A nanobody against a DUF86 domain-containing protein

The starting design was a nanobody of 112 residues, set against a helical face of a DUF86 domain-containing protein from Oceanospirillales. All structures and outcomes were computed, with a model scoring each interface, and none was measured. Numbering runs sequentially along each chain, without an antibody numbering scheme.

Target sequence: MTSTTILEATEKLDQFIHVLDDLYWESSQMEHKDILHNLARNLTDELIELHKVSIQDGHFKYEPISEQLRTISPQLAWLGDNLSMVARRTRTFSDAQPMVREIQMLIN

Starting nanobody: EVQLVESGGGLVQAGGSLRLSCVASGITIENYRLAWYRQPPGNERDWVATIILTLIRYADSVKGRFTVSRDNAKNTLYLQMNSLEPEDTATYYCWDQFNFIWGQGTLVTVSS

The predicted pose of the binder on its target:
């Protein structure tokens, strides 16, 4: 089983959005905050779509629902490349770093 | 257009309980990622709990003592706080992550 289920994707998206909130509060630059906000908005929209799926179908393979997820790939890549400038706390950096890659794989 | 109004704060003795309310307008809370944060006097805001649809997460410091719920008909988010400790003293805020809107907060004071 190499694919992610809808339930697993839901958990991963929720966890990453929480980390994006942490990054937002830690960042001091407006440009960084705008990127984090856009990422969080689009991923939250996807999470909401996943919750419209029946809970009984949660074991099925996840496939991205929102077309707009393609629009955030550049910003997500930017965050991965610049995470050390955005995350001010070591804990936030350590939590975020693997999650960026996980979400990149999840939505592509 | 989006407003969040917290209420229910007050003075309570350690071990006591309070129920906070956050009444929303301009959004339908059922579909939004909402959170409770708290700001202890003289300190930074701390995350307390987050709810989106059926997913609820709690900070370790409140897990087992605090419960988040919502009443979609009243468009209201609740925080039930049990077994309160002096360390829970703070102004509690409702947060709308999608629109980046805070409420004005409600003060909870837990006395020894």
């Amino acid at each position: 089983m190499t694919s992610t289920t809808i339930l697993e994707a839901t958990e991963k998206l929720d966890q990453f959005i929480h980390v994006l909130d942490d990054l937002y509060w830690e960042s001091s630059q407006m440009e960084h905050k705008d990127i984090l906000h856009n990422l969080a908005r689009n991923l939250t929209d996807e999470l909401i779509e996943l919750h419209k799926v029946s809970i009984q179908d949660g074991h099925f393979k996840y496939e991205p629902i929102s077309e707009q997820l393609r629009t955030i790939s550049p910003q997500l890549a930017w965050l991965g490349d610049n995470l050390s400038m955005v995350a001010r706390r070591t804990r936030t950096f350590s939590d975020a770093q693997p999650m960026v890659r996980e979400i990149q794989m999840l939505i592509n | 257009e989006v407003q969040l109004v917290e209420s229910g704060g007050g003075l309570v003795q350690a071990g006591g309980s309070l129920r906070l309310s956050c009444v929303a307008s301009g959004i339908t809370i059922e579909n939004y990622r909402l959170a409770w944060y708290r700001q202890p006097p003289g300190n930074e805001r701390d995350w307390v709990a987050t709810i989106i649809l059926t997913l609820i997460r709690y900070a370790d410091s409140v897990k087992g003592r605090f419960t988040v719920s919502r009443d979609n008909a009243k468009n209201t988010l609740y925080l039930q706080m049990n077994s309160l400790e002096p360390e829970d003293t703070a102004t509690y805020y409702c947060w709308d992550q999608f629109n980046f809107i805070w409420g004005q907060g409600t003060l909870v004071t837990v006395s020894s």

In CDR1, R33 formed salt bridges with target D14 and D21 and lay against I17. In CDR2, I52, L53 and L55 met target L47, H51 and D14 respectively, while R57 paired with D14. CDR3 placed W95 on target W25, Q97 at T44, F98 on R41, and F100 against Y24 and H37. Framework residues W47 and W102 rested on target H18 and W25. Each variant was compared with the incumbent, the best design up to that point.

The first mutation was Q to E at position 97, where the glutamine hydrogen-bonded to target T44. The variant ranked worse, and the starting design stayed. The model could not place it reliably on the target. Glutamate has nearly the shape of glutamine, so the likely problem was its negative charge, brought close to target D21.

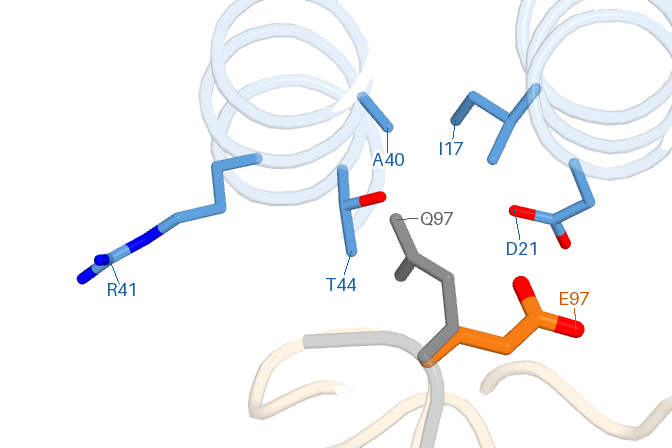
Q to E at 97, overlaid on the earlier pose near target D21, R41 and T44, with the old side chain gray, the new one orange and target residues blue. Throughout, dashed lines are the polar contacts of just the one model drawn; only those that persist from model to model count as bonds in the text.

The next variant combined I to L at position 52 with T to D at position 54. The isoleucine had touched target L47, and the threonine had only grazed H51. This pair scored above the start and became the incumbent. L52 reached target T44 and I48 as well as L47, D54 remained peripheral, and the binder's framework Y37 gained a hydrogen bond to target W25. Leucine branches farther from the backbone and may have fitted this nonpolar patch better, though neither mutation was tested alone.

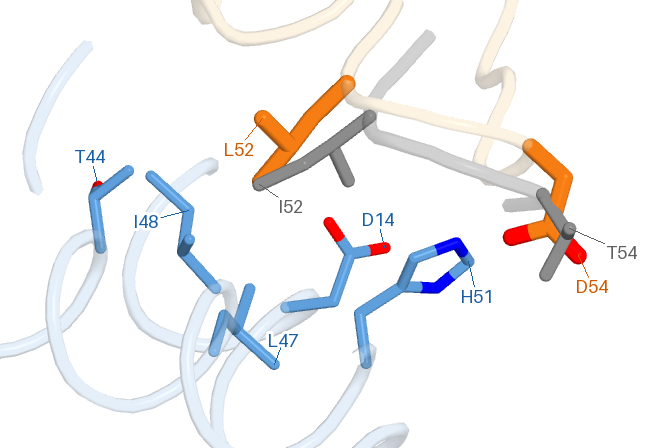
I to L at 52 and T to D at 54, with target T44, L47, I48 and H51.

Next door, L to F at position 53 replaced a leucine that now lay against target I48 and H51. The result was superior by the score, and F53 was carried forward. The ring kept the same partners, and binder L55 picked up a contact with target T10. A broader hydrophobic side chain probably covered the isoleucine and histidine more fully.

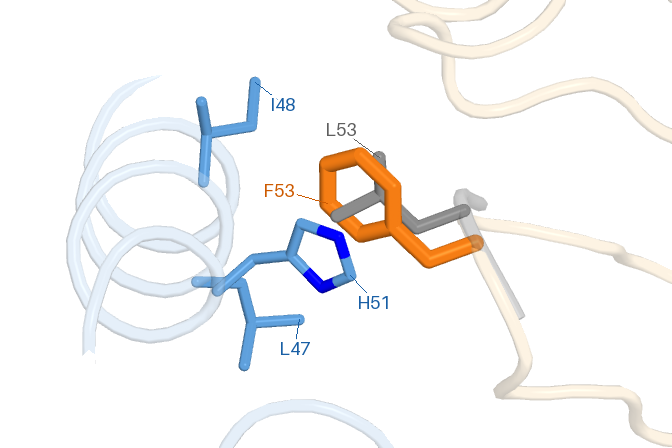
L to F at 53, with target L47, I48 and H51.

In CDR3, F to R at position 100 exchanged a ring that rested on target Y24 and H37. This variant ranked far better and took over as incumbent. The arginine still lay against both residues, but also hydrogen-bonded to them and formed a salt bridge with target D34. Elsewhere, binder L52 regained a contact with target T44, while Q97 lost its hydrogen bond there. Arginine likely suited the site because it can lie along aromatic rings while its charged tip reaches polar partners.

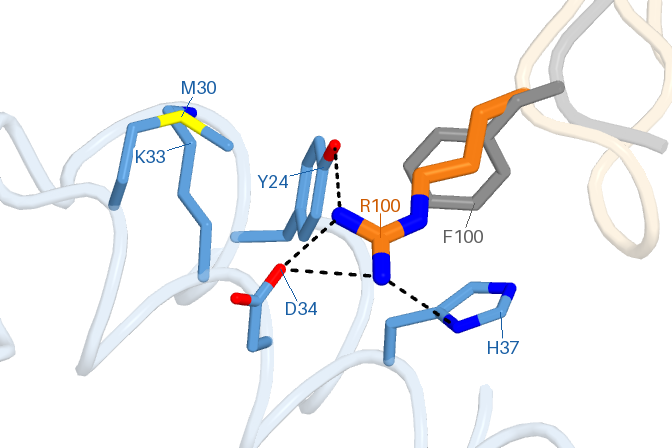
F to R at 100, with target Y24, D34 and H37.

Then L to I at position 55 was paired with R to L at position 100. The leucine had touched target T10, D14 and L47, and the arginine had engaged Y24, H37 and D34. The variant scored far below the incumbent. I55 touched target H51 instead, and L100 stayed against Y24 and H37 without the polar bonds. Binder R57 lost a salt bridge to target E11, while binder E44 gained one to target R89. Losing the arginine's bonds was a plausible cause, but this pair could not separate the two mutations.

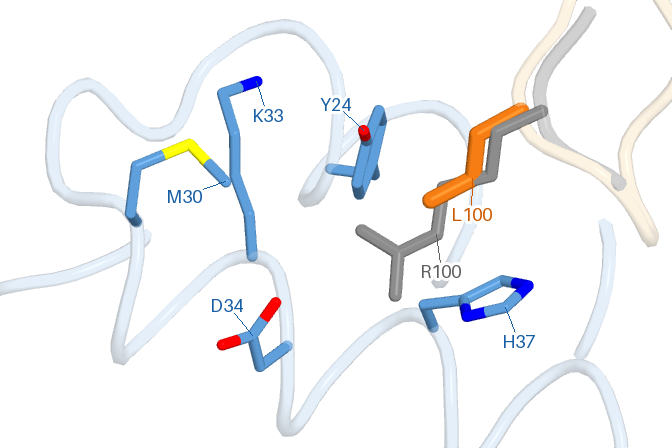
R to L at 100, with target Y24, D34 and H37.

With F to H at position 53, a different ring replaced the one lying on target I48 and H51. By the model, this variant was less likely to bind. The histidine kept both partners, and binder L52 gained target I48, but binder R57 lost its salt bridge to E11. A smaller, more polar ring was probably a poorer cover for this partly hydrophobic surface.

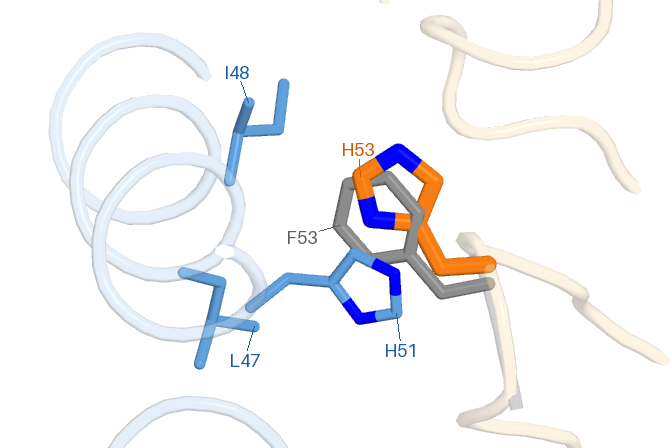
F to H at 53, with target L47, I48 and H51.

Another variant joined F to W at position 98 and R to F at position 100. F98 had contacted target R41, T44 and I48, with a backbone hydrogen bond to H37, while R100 had bonded to Y24, H37 and D34. The combination ranked far worse. W98 lay against target R41 and D45 without the backbone bond, and F100 touched Y24 and W25 with no polar bonds. The reversal at 100 was the natural suspect, given the earlier gain there, although the tryptophan could have contributed.

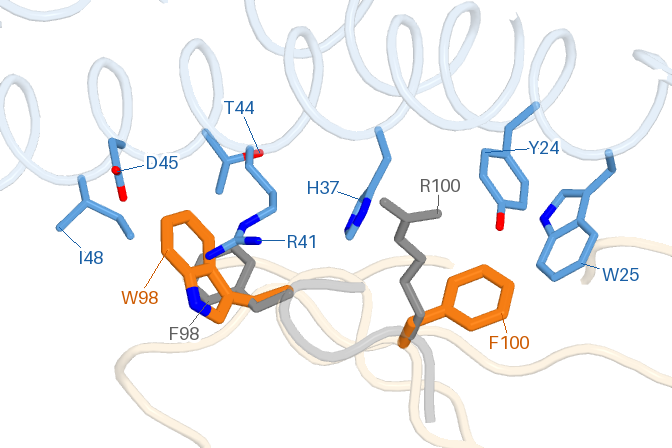
F to W at 98 and R to F at 100, with target Y24, W25, H37, R41 and D45.

In CDR1, R to Q at position 33 replaced an arginine that touched target I17 and T44 and formed a salt bridge with D21. The variant was far inferior by the score, and no dependable arrangement of the complex emerged. Glutamine can hydrogen-bond, but it is shorter and neutral, so it presumably could not stand in as the partner of D21.

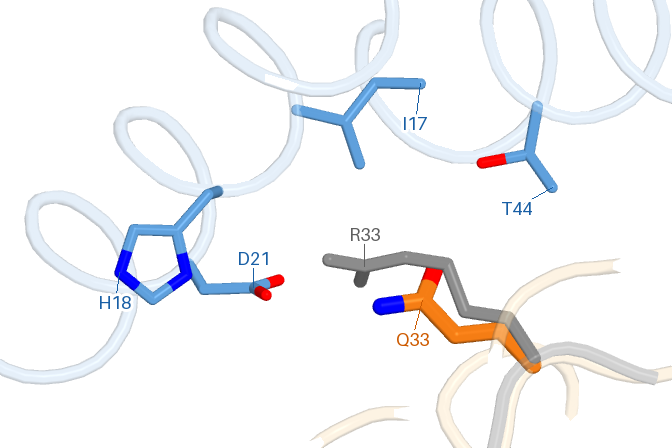
R to Q at 33, overlaid on the earlier pose, with target I17, D21 and T44.

Position 97 came up again with Q to F. In the incumbent, this glutamine's contact was a backbone hydrogen bond to target H37. The variant scored about level, and the incumbent stayed. F97 preserved the backbone bond and added a contact with target D21. Tolerance of so different a side chain suggested that the amide was dispensable, and that glutamate's earlier trouble had been its charge.

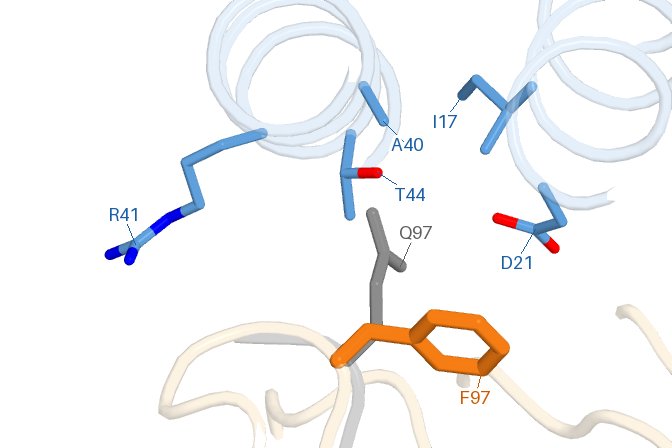
Q to F at 97, with target D21, R41 and T44.

The mutation F to Y at position 98 added a hydroxyl to the ring that met target R41, T44 and I48. The ranking hardly moved, so F98 remained. Tyrosine kept R41 and the backbone bond to H37 but gave up T44 and I48. Binder Q97 recovered its hydrogen bond to target T44 as L52 lost contact there, and these exchanges may have roughly cancelled.

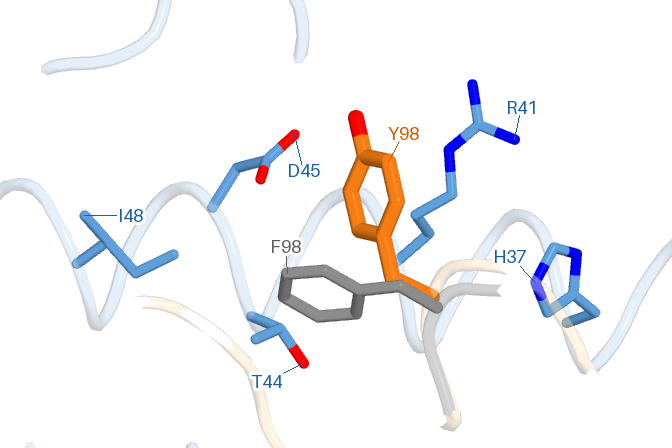
F to Y at 98, with target H37, R41, T44 and I48.

Next, R to V at position 57 came with F to M at position 98. R57 had formed salt bridges with target E11 and D14 and lain along Q15 and H18, while F98 had covered R41, T44 and I48. The model rated this variant far less likely to bind and left its placement uncertain. Valine cannot pair with acids and methionine has no flat ring, so either loss, or both, could have been responsible.

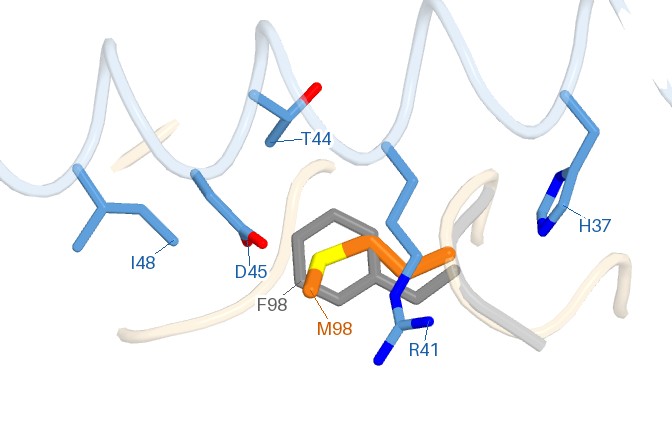
F to M at 98, with target H37, R41, T44 and I48.

With R to N at position 33, the residue that met target I17, T44 and D21 changed again. The score fell far below the incumbent's, and the model offered no trustworthy complex. Asparagine is neutral like glutamine and shorter still. Together, these single mutations suggested that the site needed arginine's charge, its reach, or both.

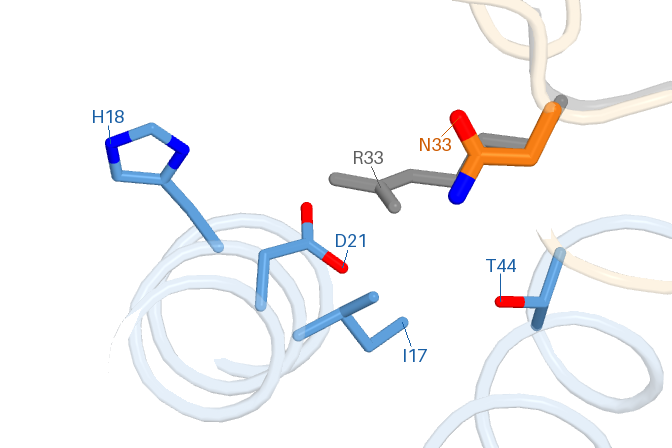
R to N at 33, overlaid on the earlier pose, with target I17, D21 and T44.

A further variant carried L to D at position 55 and R to E at position 100. The old residues had contacted target T10, D14 and L47, and target Y24, H37 and D34, respectively. It ranked far worse, with no reliable docking to inspect. Each mutation put an acid where it would face a target acid, D14 or D34, so repulsion was a likely cause, though the share of each was unknown.

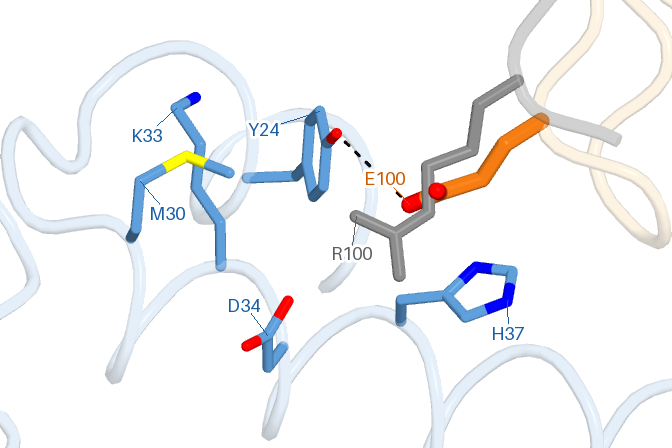
R to E at 100, with target Y24, D34 and H37.

Then R to L at position 100 was tested alone, replacing the side chain bonded to target Y24, H37 and D34. This variant proved far inferior by the score. The leucine touched only H37, and binder L52 lost target T44. This mutation was thus sufficient for a large drop without any change at 55, which supported the inference that the site rewarded arginine's polar bonds over hydrophobic contact alone.

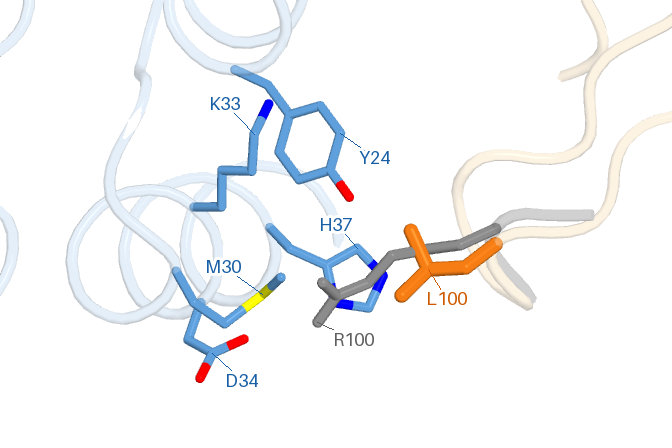
R to L at 100 as a single mutation, with target Y24, D34 and H37.

Another pair was F to H at position 53 with F to D at position 98, exchanging the rings on target I48 and H51 and on target R41, T44 and I48. The variant scored far below the incumbent, and its position on the target was unresolved. H53 alone had cost less, so the aspartate probably added to the damage. It might have paired with target R41, but it removed a broad nonpolar surface and brought a negative charge near target D45.

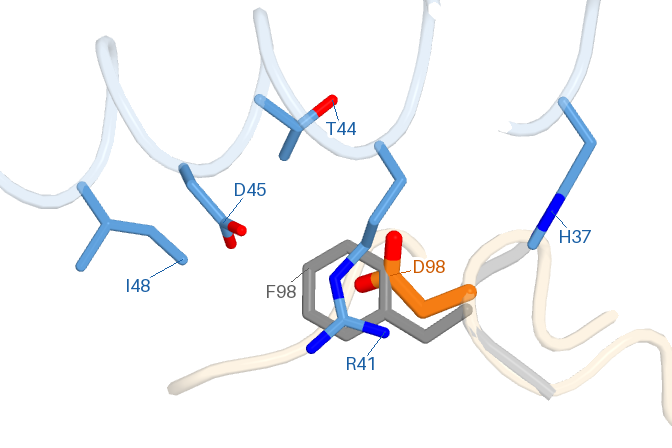
F to D at 98, overlaid on the earlier pose, with target R41, T44, D45 and I48.

In CDR2, D to Q at position 54 changed a residue that only brushed target H51. The ranking was essentially unchanged, and D54 stayed. The glutamine did form a hydrogen bond to H51, but a bond at the rim of an interface competes with water, which may explain why it brought no clear gain.

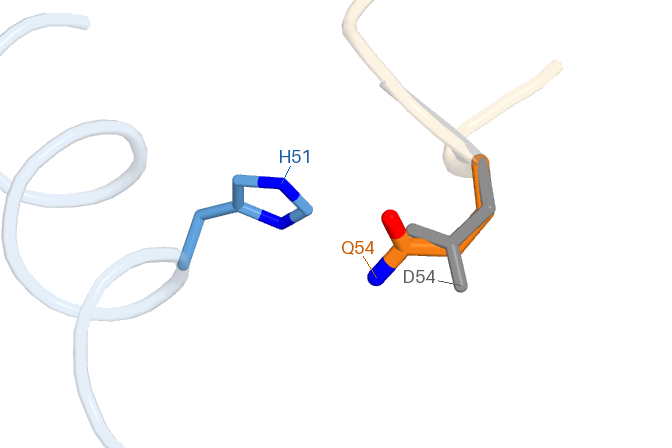
D to Q at 54, with target H51.

On its own, F to W at position 98 enlarged the ring that lay against target R41, T44 and I48. The variant scored about the same as the incumbent and was not adopted. W98 kept R41 and the backbone bond to H37, trading T44 and I48 for D45. As with tyrosine, binder Q97 regained its bond to target T44 while L52 lost that contact. This tolerance pointed to R to F at 100 as the main cause of the earlier pair's large drop.

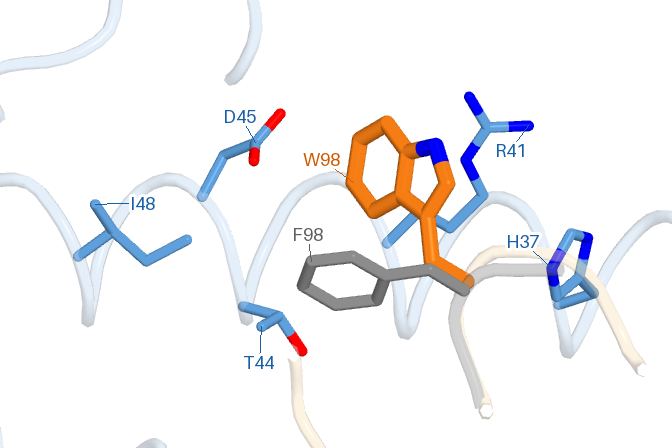
F to W at 98, with target H37, R41, D45 and I48.

The best design overall carried I to L at 52, L to F at 53, T to D at 54 and F to R at 100. It ranked far better than the start, and its interface was predicted with confidence.

Final nanobody: EVQLVESGGGLVQAGGSLRLSCVASGITIENYRLAWYRQPPGNERDWVATILFDLIRYADSVKGRFTVSRDNAKNTLYLQMNSLEPEDTATYYCWDQFNRIWGQGTLVTVSS

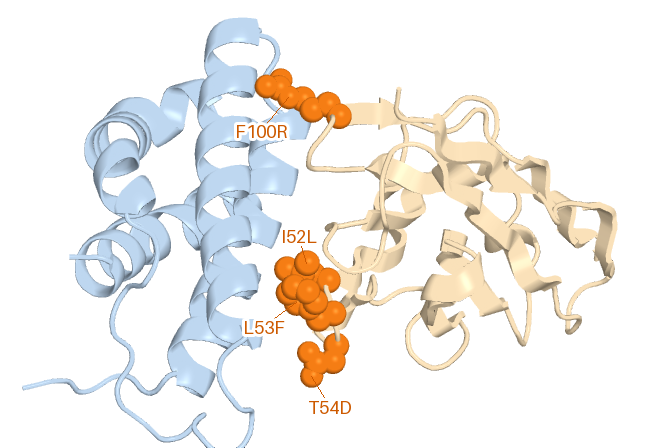
The final complex, with the target pale blue, the binder pale orange and the side chains that differ from the start as orange spheres.

The predictions favored a binder that met this target's acids with long, positive side chains. The clearest cases were R100, reaching target D34 alongside Y24 and H37, and R33, paired with target D21. R57 served target E11 and D14 similarly, although it was never changed alone. Around target T44, L47, I48 and H51, the model favored hydrophobic cover, with phenylalanine at binder position 53 and probably leucine at 52. Position 98 accepted F, Y or W against target R41, while 54 and 97 allowed some latitude. The binder's Y37, W95 and W102 on target W25, and W47 on target H18, went untested. The changes to avoid, by these predictions, were removing the arginine at 33 or 100, putting histidine at 53, and adding an acid at 97 or, less certainly, at 55 or 98.